A minibinder against an ABC transporter domain

The target was an ABC transporter domain-containing protein from the PVC group of bacteria.

Target sequence: MIDTTGQPVVRVVDLVKRFDDRAVLDGVNLQVIQGETMVIMGGSGCGKSTLLRHMIGSIWPDEGYVELFGQNIAELNDDQFDAIRKRFGILFQSGALFNSMTVGENIALPLKEHTDLDDDTINVIVTIKLELVGLREAAHLMPAEISGGMKKRAGLARALAMDARVSFYDEPTGNLDPKTGRLIVDLLHSLRTEDRTVMIATHDDAIAAKADLILEMRDGRLIGA

Starting binder, 63 residues: MSRSERDEEQERAFKQLIALLEILLQDDDYKNDPRRRKRIEKLLKIAKRKLKKVEERMARRRR

A model of the two together, with the target as the first chain:
Amino acid sequence: MIDTTGQPVVRVVDLVKRFDDRAVLDGVNLQVIQGETMVIMGGSGCGKSTLLRHMIGSIWPDEGYVELFGQNIAELNDDQFDAIRKRFGILFQSGALFNSMTVGENIALPLKEHTDLDDDTINVIVTIKLELVGLREAAHLMPAEISGGMKKRAGLARALAMDARVSFYDEPTGNLDPKTGRLIVDLLHSLRTEDRTVMIATHDDAIAAKADLILEMRDGRLIGA
Amino acid sequence: MSRSERDEEQERAFKQLIALLEILLQDDDYKNDPRRRKRIEKLLKIAKRKLKKVEERMARRRR
């Protein structure tokens, strides 16, 4: 494994993004060091989901740039970006479910591809992660058969199952009841190790309380940055 | 990934799973629901058995 201790996982430099006439991100600068848990706090519409989508290469800025492990992601084609994700163990919660597989199969797939766990163990992990996000009875359903909120919970279950070295979560408790949200907060905290880098966009104070780095965002800008 | 690195990854995964299951057993919804509690206890038994097998394999490799 590549030793990335103490190295920037993400750098965001002078990032600007406009939709029509409104700057949703207005000069954002930050970096996250390997091994840190970073939380972006802010109210609805402050820009935190948009910022996270830039970090994962889902949308492109009008000005500035994003680097993952020192590489400007705008300079990478899809194959190069996939190679970086595999090399550095990066997982995005928001990845789409494969429509050709059931919910359970979607959660199992990364475990089957990246671990030597046997099928019984993978089934145990999948069952527990589905139970955790309240989708126990949906394991056999296809993505076309579940709601958008259920798809987000399935994506969360998949992210929590994989134990990635670097992970990105967008409002991970936003589609959960308060009790389930508490369990997810406890789990996200347990993933915090020297080897694990976690980035979370949320308005949930309980998640922020456990972070190494808390950044507050307002009107497309980081406060106190 | 070497066999030693795969065993360590499996060990870590099982330990984390066991810790989560033990947290769930203390949650009031599982603690006070015999059906849910029984399901989690069965999964915990399986996870502990798998961890034991990995640990035995790792110990034998060091001999």

The site was largely helical. The target's Val124, Ile125, Ile128, Leu132, Leu183 and Leu187 formed a hydrophobic surface, accompanied by acidic residues such as Asp116, Asp118, Asp120 and Glu131 and basic ones such as Lys129 and Lys179. The binder met it with two helices and a loop. Residues numbered above 100 belong to the target, and the rest to the binder.

Every structure and binding effect described here was predicted by computation rather than measured. Each variant was made from the baseline, the best design up to that point, and compared with it.

The binder with L43S roughly matched the baseline in predicted binding. Leu43, in the second helix, had rested against the target's Ile128, and serine kept that contact, while the binder's Arg36 gained a salt bridge to Glu131. A large hydrophobic side chain seemed dispensable here. The swap was not kept.

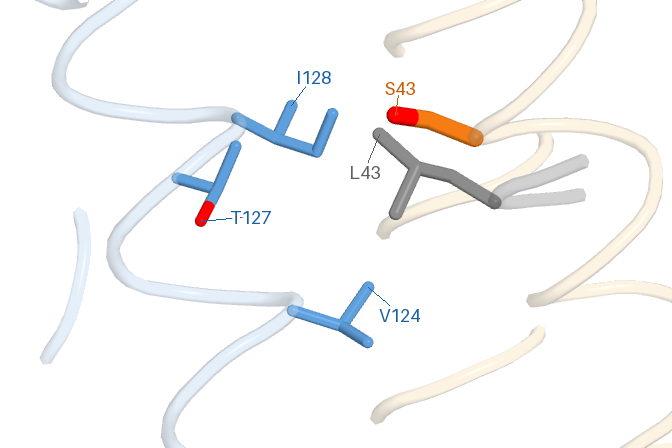
L43S beside Val124, Thr127 and Ile128, with the old side chain gray, the new one orange and target residues blue. Here and below, any dashes link polar atoms that lie close in one sampled model; the text follows the consensus of the predictions, so the two can differ.

For L17F+L43M, the direction of predicted binding was downward. Leu17, in the first helix, had lain against the target's Ile125 and Ile128, and Leu43 against Ile128. The variant could not be placed reliably on the target, so no new contacts explained the loss, and neither swap could be singled out.

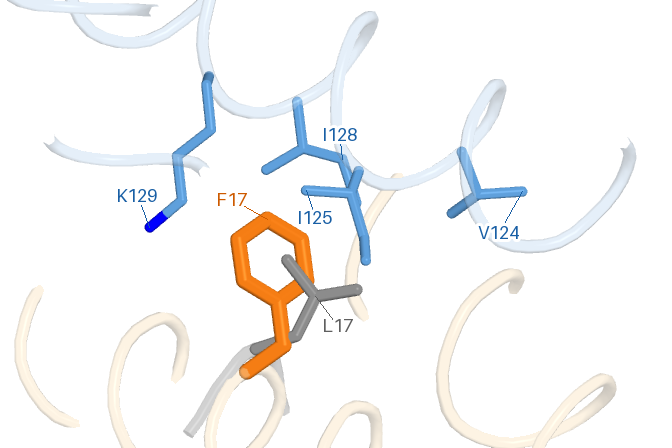
L17F near the target's Val124, Ile125, Ile128 and Lys129.

Judged against the baseline, the R12K variant's modelled hold was neither firmer nor looser. Arg12, in the first helix, had put a positive charge near the target's Arg196, and lysine preserved that pairing of like charges. The starting design remained the baseline.

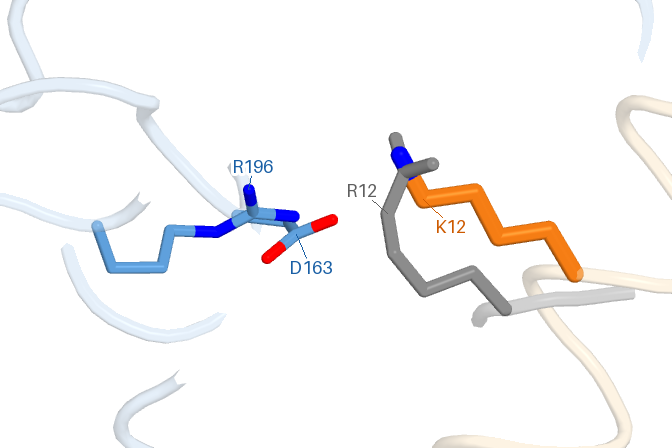
R12K with the target's Asp163 and Arg196.

Put simply, A47V was predicted to make the binder stick far more tightly. Ala47, in the second helix, had made no lasting contact, whereas valine grazed the target's Val124 and Ile128. The binder's Ile40 also came against Glu131. Valine's extra methyl groups may have improved the hydrophobic fit, although such light contacts hardly explained so large a gain. This variant became the baseline.

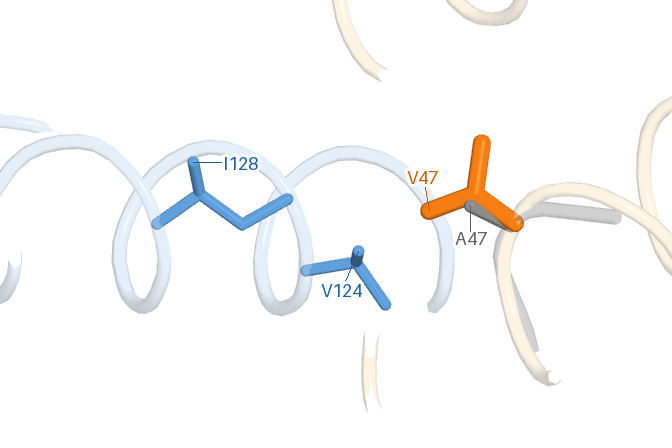
A47V beside the target's Val124 and Ile128.

Introduced into the baseline, E9R+L17F loosened predicted binding. Glu9, in the first helix, had touched the target's Thr115 and hydrogen-bonded to the backbone of Asp116, despite their like charges. Arg9 lay against Asp163 instead, while Phe17 added Met162 to its isoleucine partners. The binder shifted, and its Asp27, Asp29 and Leu43 lost contacts. Both variants containing Phe17 had now fared worse, though neither tested it alone.

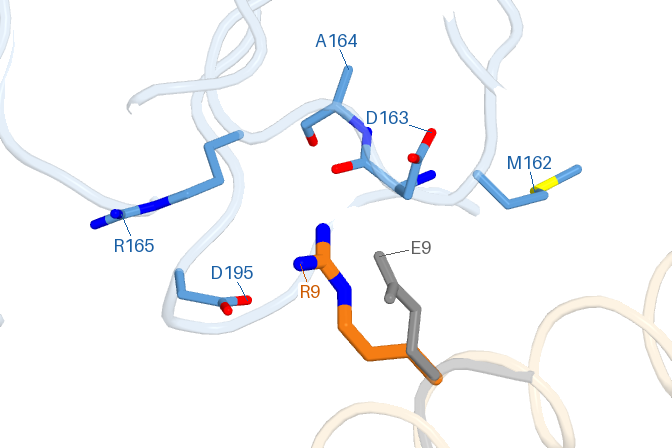
E9R near the target's Met162, Asp163 and Arg165, with the old binder laid onto the new pose.

L17I+A19F, when placed in the baseline, shifted computed binding very unfavorably. Leu17 had contacted the target's Ile125 and Ile128, while Ala19, on the same helix, had no regular partner. No dependable arrangement emerged for the variant, leaving the cause unresolved.

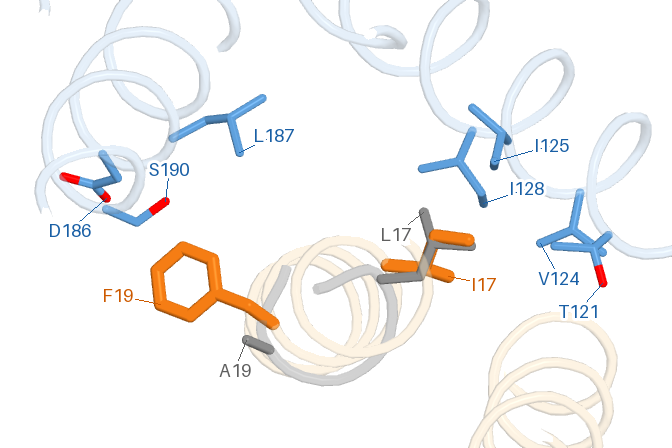
L17I+A19F with target residues including Ile125, Ile128, Asp186 and Leu187.

The binder with I23M+L24Y was predicted to outbind the baseline. In the first helix, Ile23 had only brushed the target's Ser190, but the longer methionine settled against Leu183 and Asp186. Tyr24 retained leucine's contact with Leu183. Farther away, the binder's Gln10 gained hydrogen bonds to Thr121 and the backbone of Asp118, while Asp27 left Leu183 and Asp29 lost its salt bridge to Lys179. The helix may have seated better along its length. The swaps shared the credit and were both carried forward.

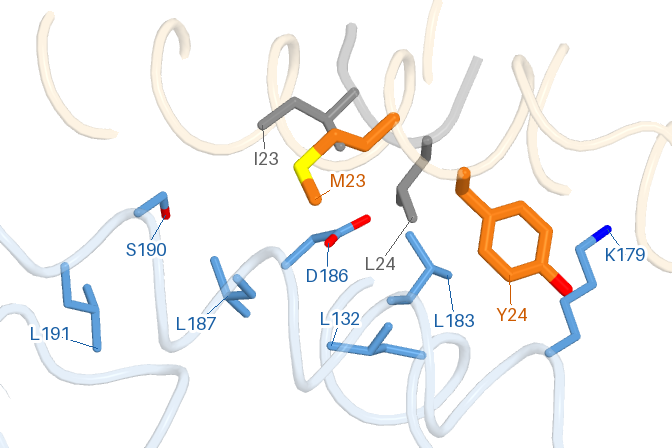
I23M+L24Y among the target's Leu132, Leu183, Asp186 and Ser190.

With Q10E, predicted binding moved downward. Glutamate still touched the target's Leu117 but lost glutamine's hydrogen bonds to Thr121 and Asp118, and the binder's Met23 came off Leu183. Although similar in shape to glutamine, charged glutamate lacks a side-chain hydrogen-bond donor, and here it sat near the negative Asp118. Together these differences probably accounted for the loss.

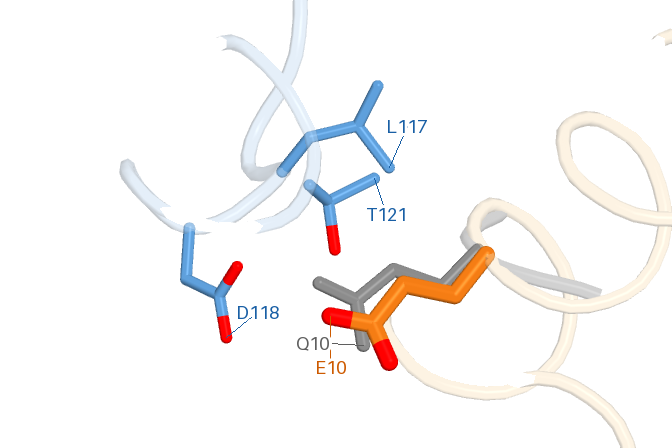
Q10E beside the target's Leu117, Asp118 and Thr121.

Against the baseline, the L17E+L20Y variant's modelled hold was far looser. Glu17 stayed on the target's Ile125 and Ile128 and formed a salt bridge to Lys129. One helical turn along, Leu20 had touched Leu132, whereas Tyr20 met Lys129, Leu187 and Leu191. The binder's Gln10 lost its bond to Asp118. Either a charge on hydrophobic surface or the bulky ring could have outweighed the new salt bridge.

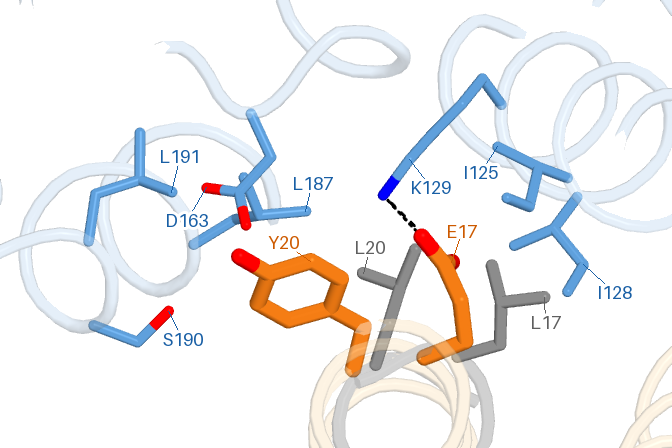
L17E+L20Y near the target's Ile125, Ile128, Lys129 and Leu187.

In short, L17R+R36H was expected to make the binder stick far less tightly. Leu17 had covered the target's Ile125 and Ile128. Arg36, in the second helix, had formed a salt bridge to Glu131 and hydrogen bonds to the backbone of Glu131 and Leu132. Arginine generally suits nonpolar surfaces poorly, and histidine is shorter and mostly neutral, but the variant's placement was too uncertain to confirm either explanation.

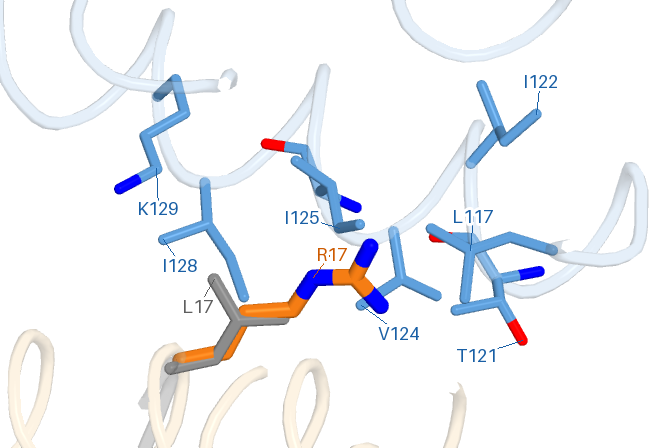
L17R near the target's Ile125, Ile128 and Lys129, with the variant laid onto the earlier design's pose.

Built into the baseline, L17G+Y24L roughly preserved predicted binding. Gly17 lost the target's Ile125 and only skimmed Ile128, but the binder's Ala13 moved against Ile125. Leu24 reached Glu131 and Leu132 as well as tyrosine's partner, Leu183. Glu9 and Gln10 lost their bonds to the target backbone, while Met1 bonded to Asp116 and Arg12 paired with Asp163. These gains may have offset the losses, so Leu17 was not indispensable. Neither swap was kept.

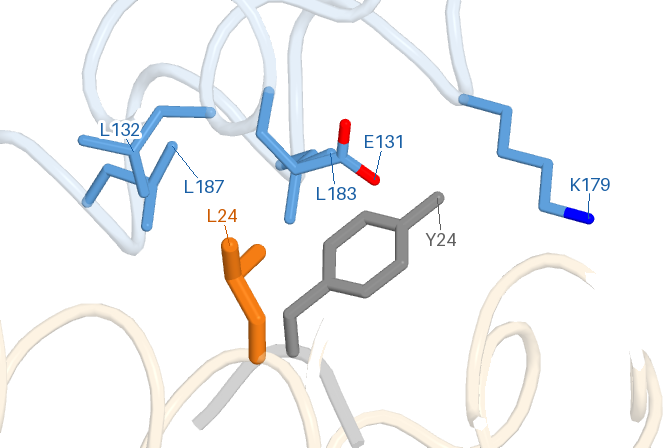
Y24L beside the target's Glu131, Leu132 and Leu183.

K50I, placed in the baseline, shifted computed binding sharply for the worse. Lys50, in the second helix, had paired with the target's Asp120 and leaned on Val124. Isoleucine touched Thr121 instead, the binder moved, and Glu9 and Gln10 lost their bonds to the target backbone. Lysine probably suited this spot by offering both a hydrocarbon stem and a charged tip.

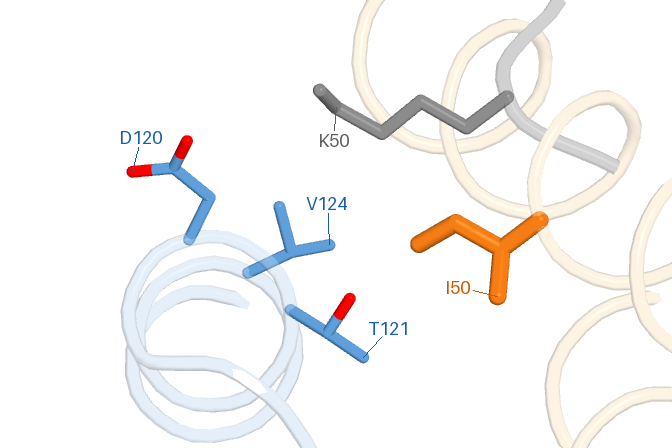
K50I with the target's Asp120, Thr121 and Val124.

The binder with L20Y fell far short of the baseline in predicted binding. Tyrosine kept leucine's contact with the target's Leu132 and added Ile128 and Leu187, yet the binder's Gln10 lost its packing on Leu117 and Thr121 and its bond to Asp118. The ring may have gained local contact by unseating the helix elsewhere. This swap alone could therefore have explained the earlier loss with L17E+L20Y.

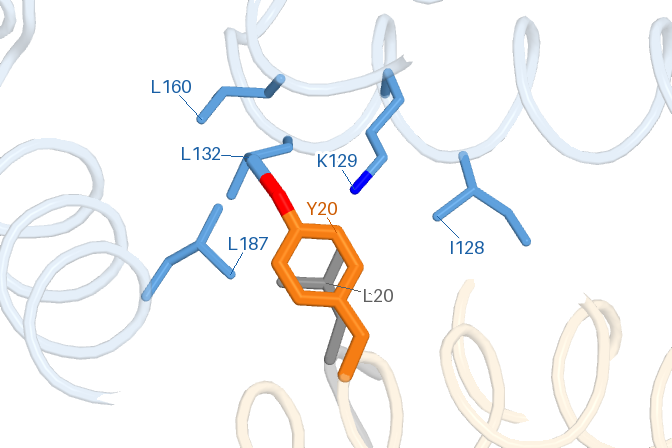
L20Y among the target's Ile128, Leu132 and Leu187.

For Y24K, predicted binding ran steeply downward. Lysine, like tyrosine, touched the target's Leu183, but Glu9 and Gln10 lost their bonds to the target backbone. New salt bridges from the binder's Arg12 and Asp27 did not compensate. Since leucine and tyrosine had both been tolerated, the likely cost was a charge in a mostly hydrophobic setting.

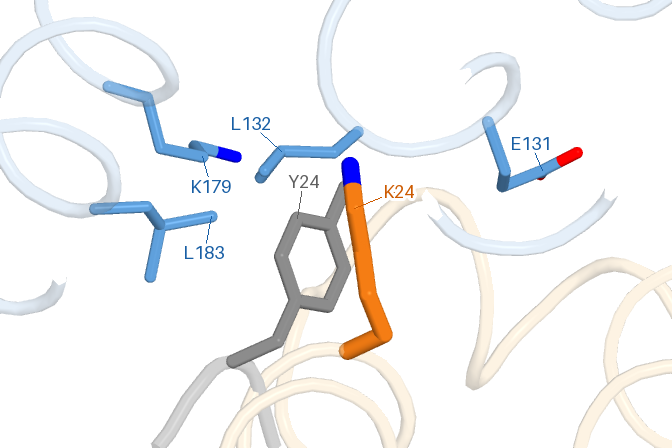
Y24K near the target's Glu131, Leu132, Lys179 and Leu183.

Compared with the baseline, the Q10E+L20M variant's modelled hold was far looser. Glu10 again gave up glutamine's hydrogen bonds and sat near the target's Asp118, while Met20 exchanged Leu132 for Ile128 and Leu187. The loss exceeded that of Q10E alone, suggesting that flexible methionine fitted less well than leucine, at least in this combination.

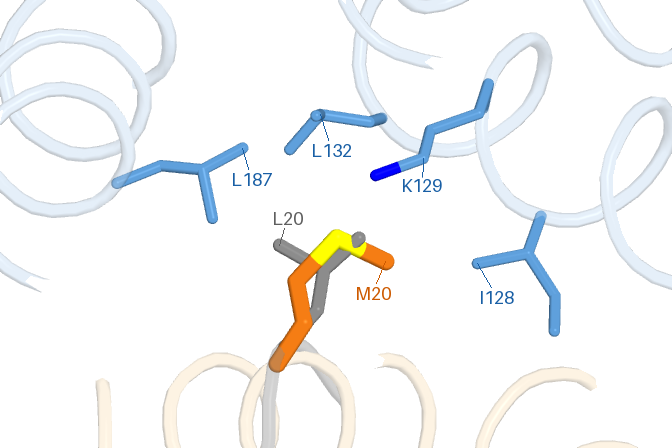
L20M beside the target's Ile128, Lys129, Leu132 and Leu187.

Put simply, Q16S+Y24W was predicted to make the binder stick more tightly. Gln16, in the first helix, had scarcely reached the target's Asp163, and serine made no persistent contact. Trp24 kept tyrosine's contact with Leu183 and extended across Glu131 and Leu132. The binder's Met23 gained Leu187 and Arg39 came against Arg136, while Ile40 left Glu131. The broad indole ring was a plausible source of the gain, though it was not tested alone. Both swaps were kept.

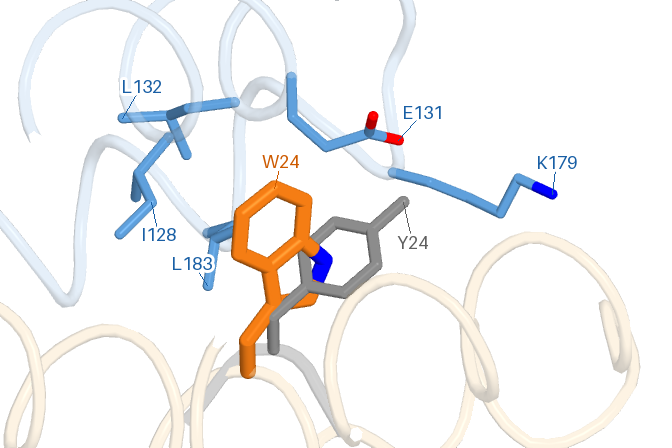
Y24W with the target's Glu131, Leu132 and Leu183.

This last variant was the best overall, carrying Q16S+I23M+L24W+A47V relative to the start. Its predicted binding was far better than the starting design's, and its interface was modelled with confidence.

Final binder: MSRSERDEEQERAFKSLIALLEMWLQDDDYKNDPRRRKRIEKLLKIVKRKLKKVEERMARRRR

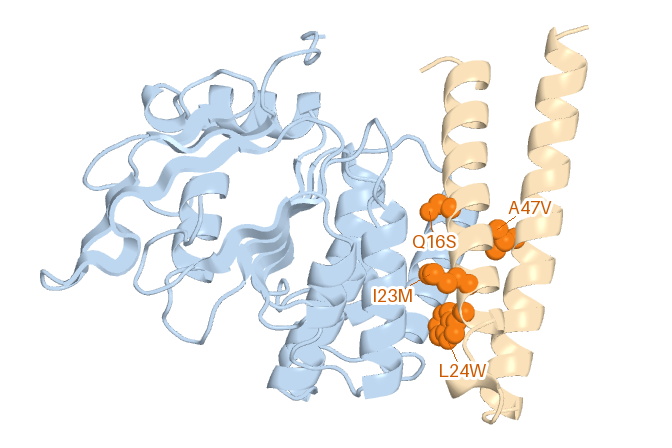
The final complex, with the target pale blue, the binder pale orange and side chains that differ from the start shown as orange spheres.

The predictions favored a hydrophobic binder face with polar anchors around it. On the binder, that meant leucine at 20, valine at 47 near the target's Val124 and Ile128, and methionine at 23 beside a large aromatic residue at 24, although those last two gained only in paired swaps. Leucine remained the safest choice at 17: no replacement was tested alone, and only the variant with glycine held level. The best-supported anchors were neutral Gln10, hydrogen-bonded to the target's Asp118 and Thr121, and positive Lys50, paired with Asp120. The binder's Arg36 and Arg39 also met Glu131 in the model. The predictions disfavored an acid at 10, tyrosine and probably methionine at 20, lysine at 24 and isoleucine at 50, and extra local contact often did not pay when the start of the first helix lost its hydrogen bonds.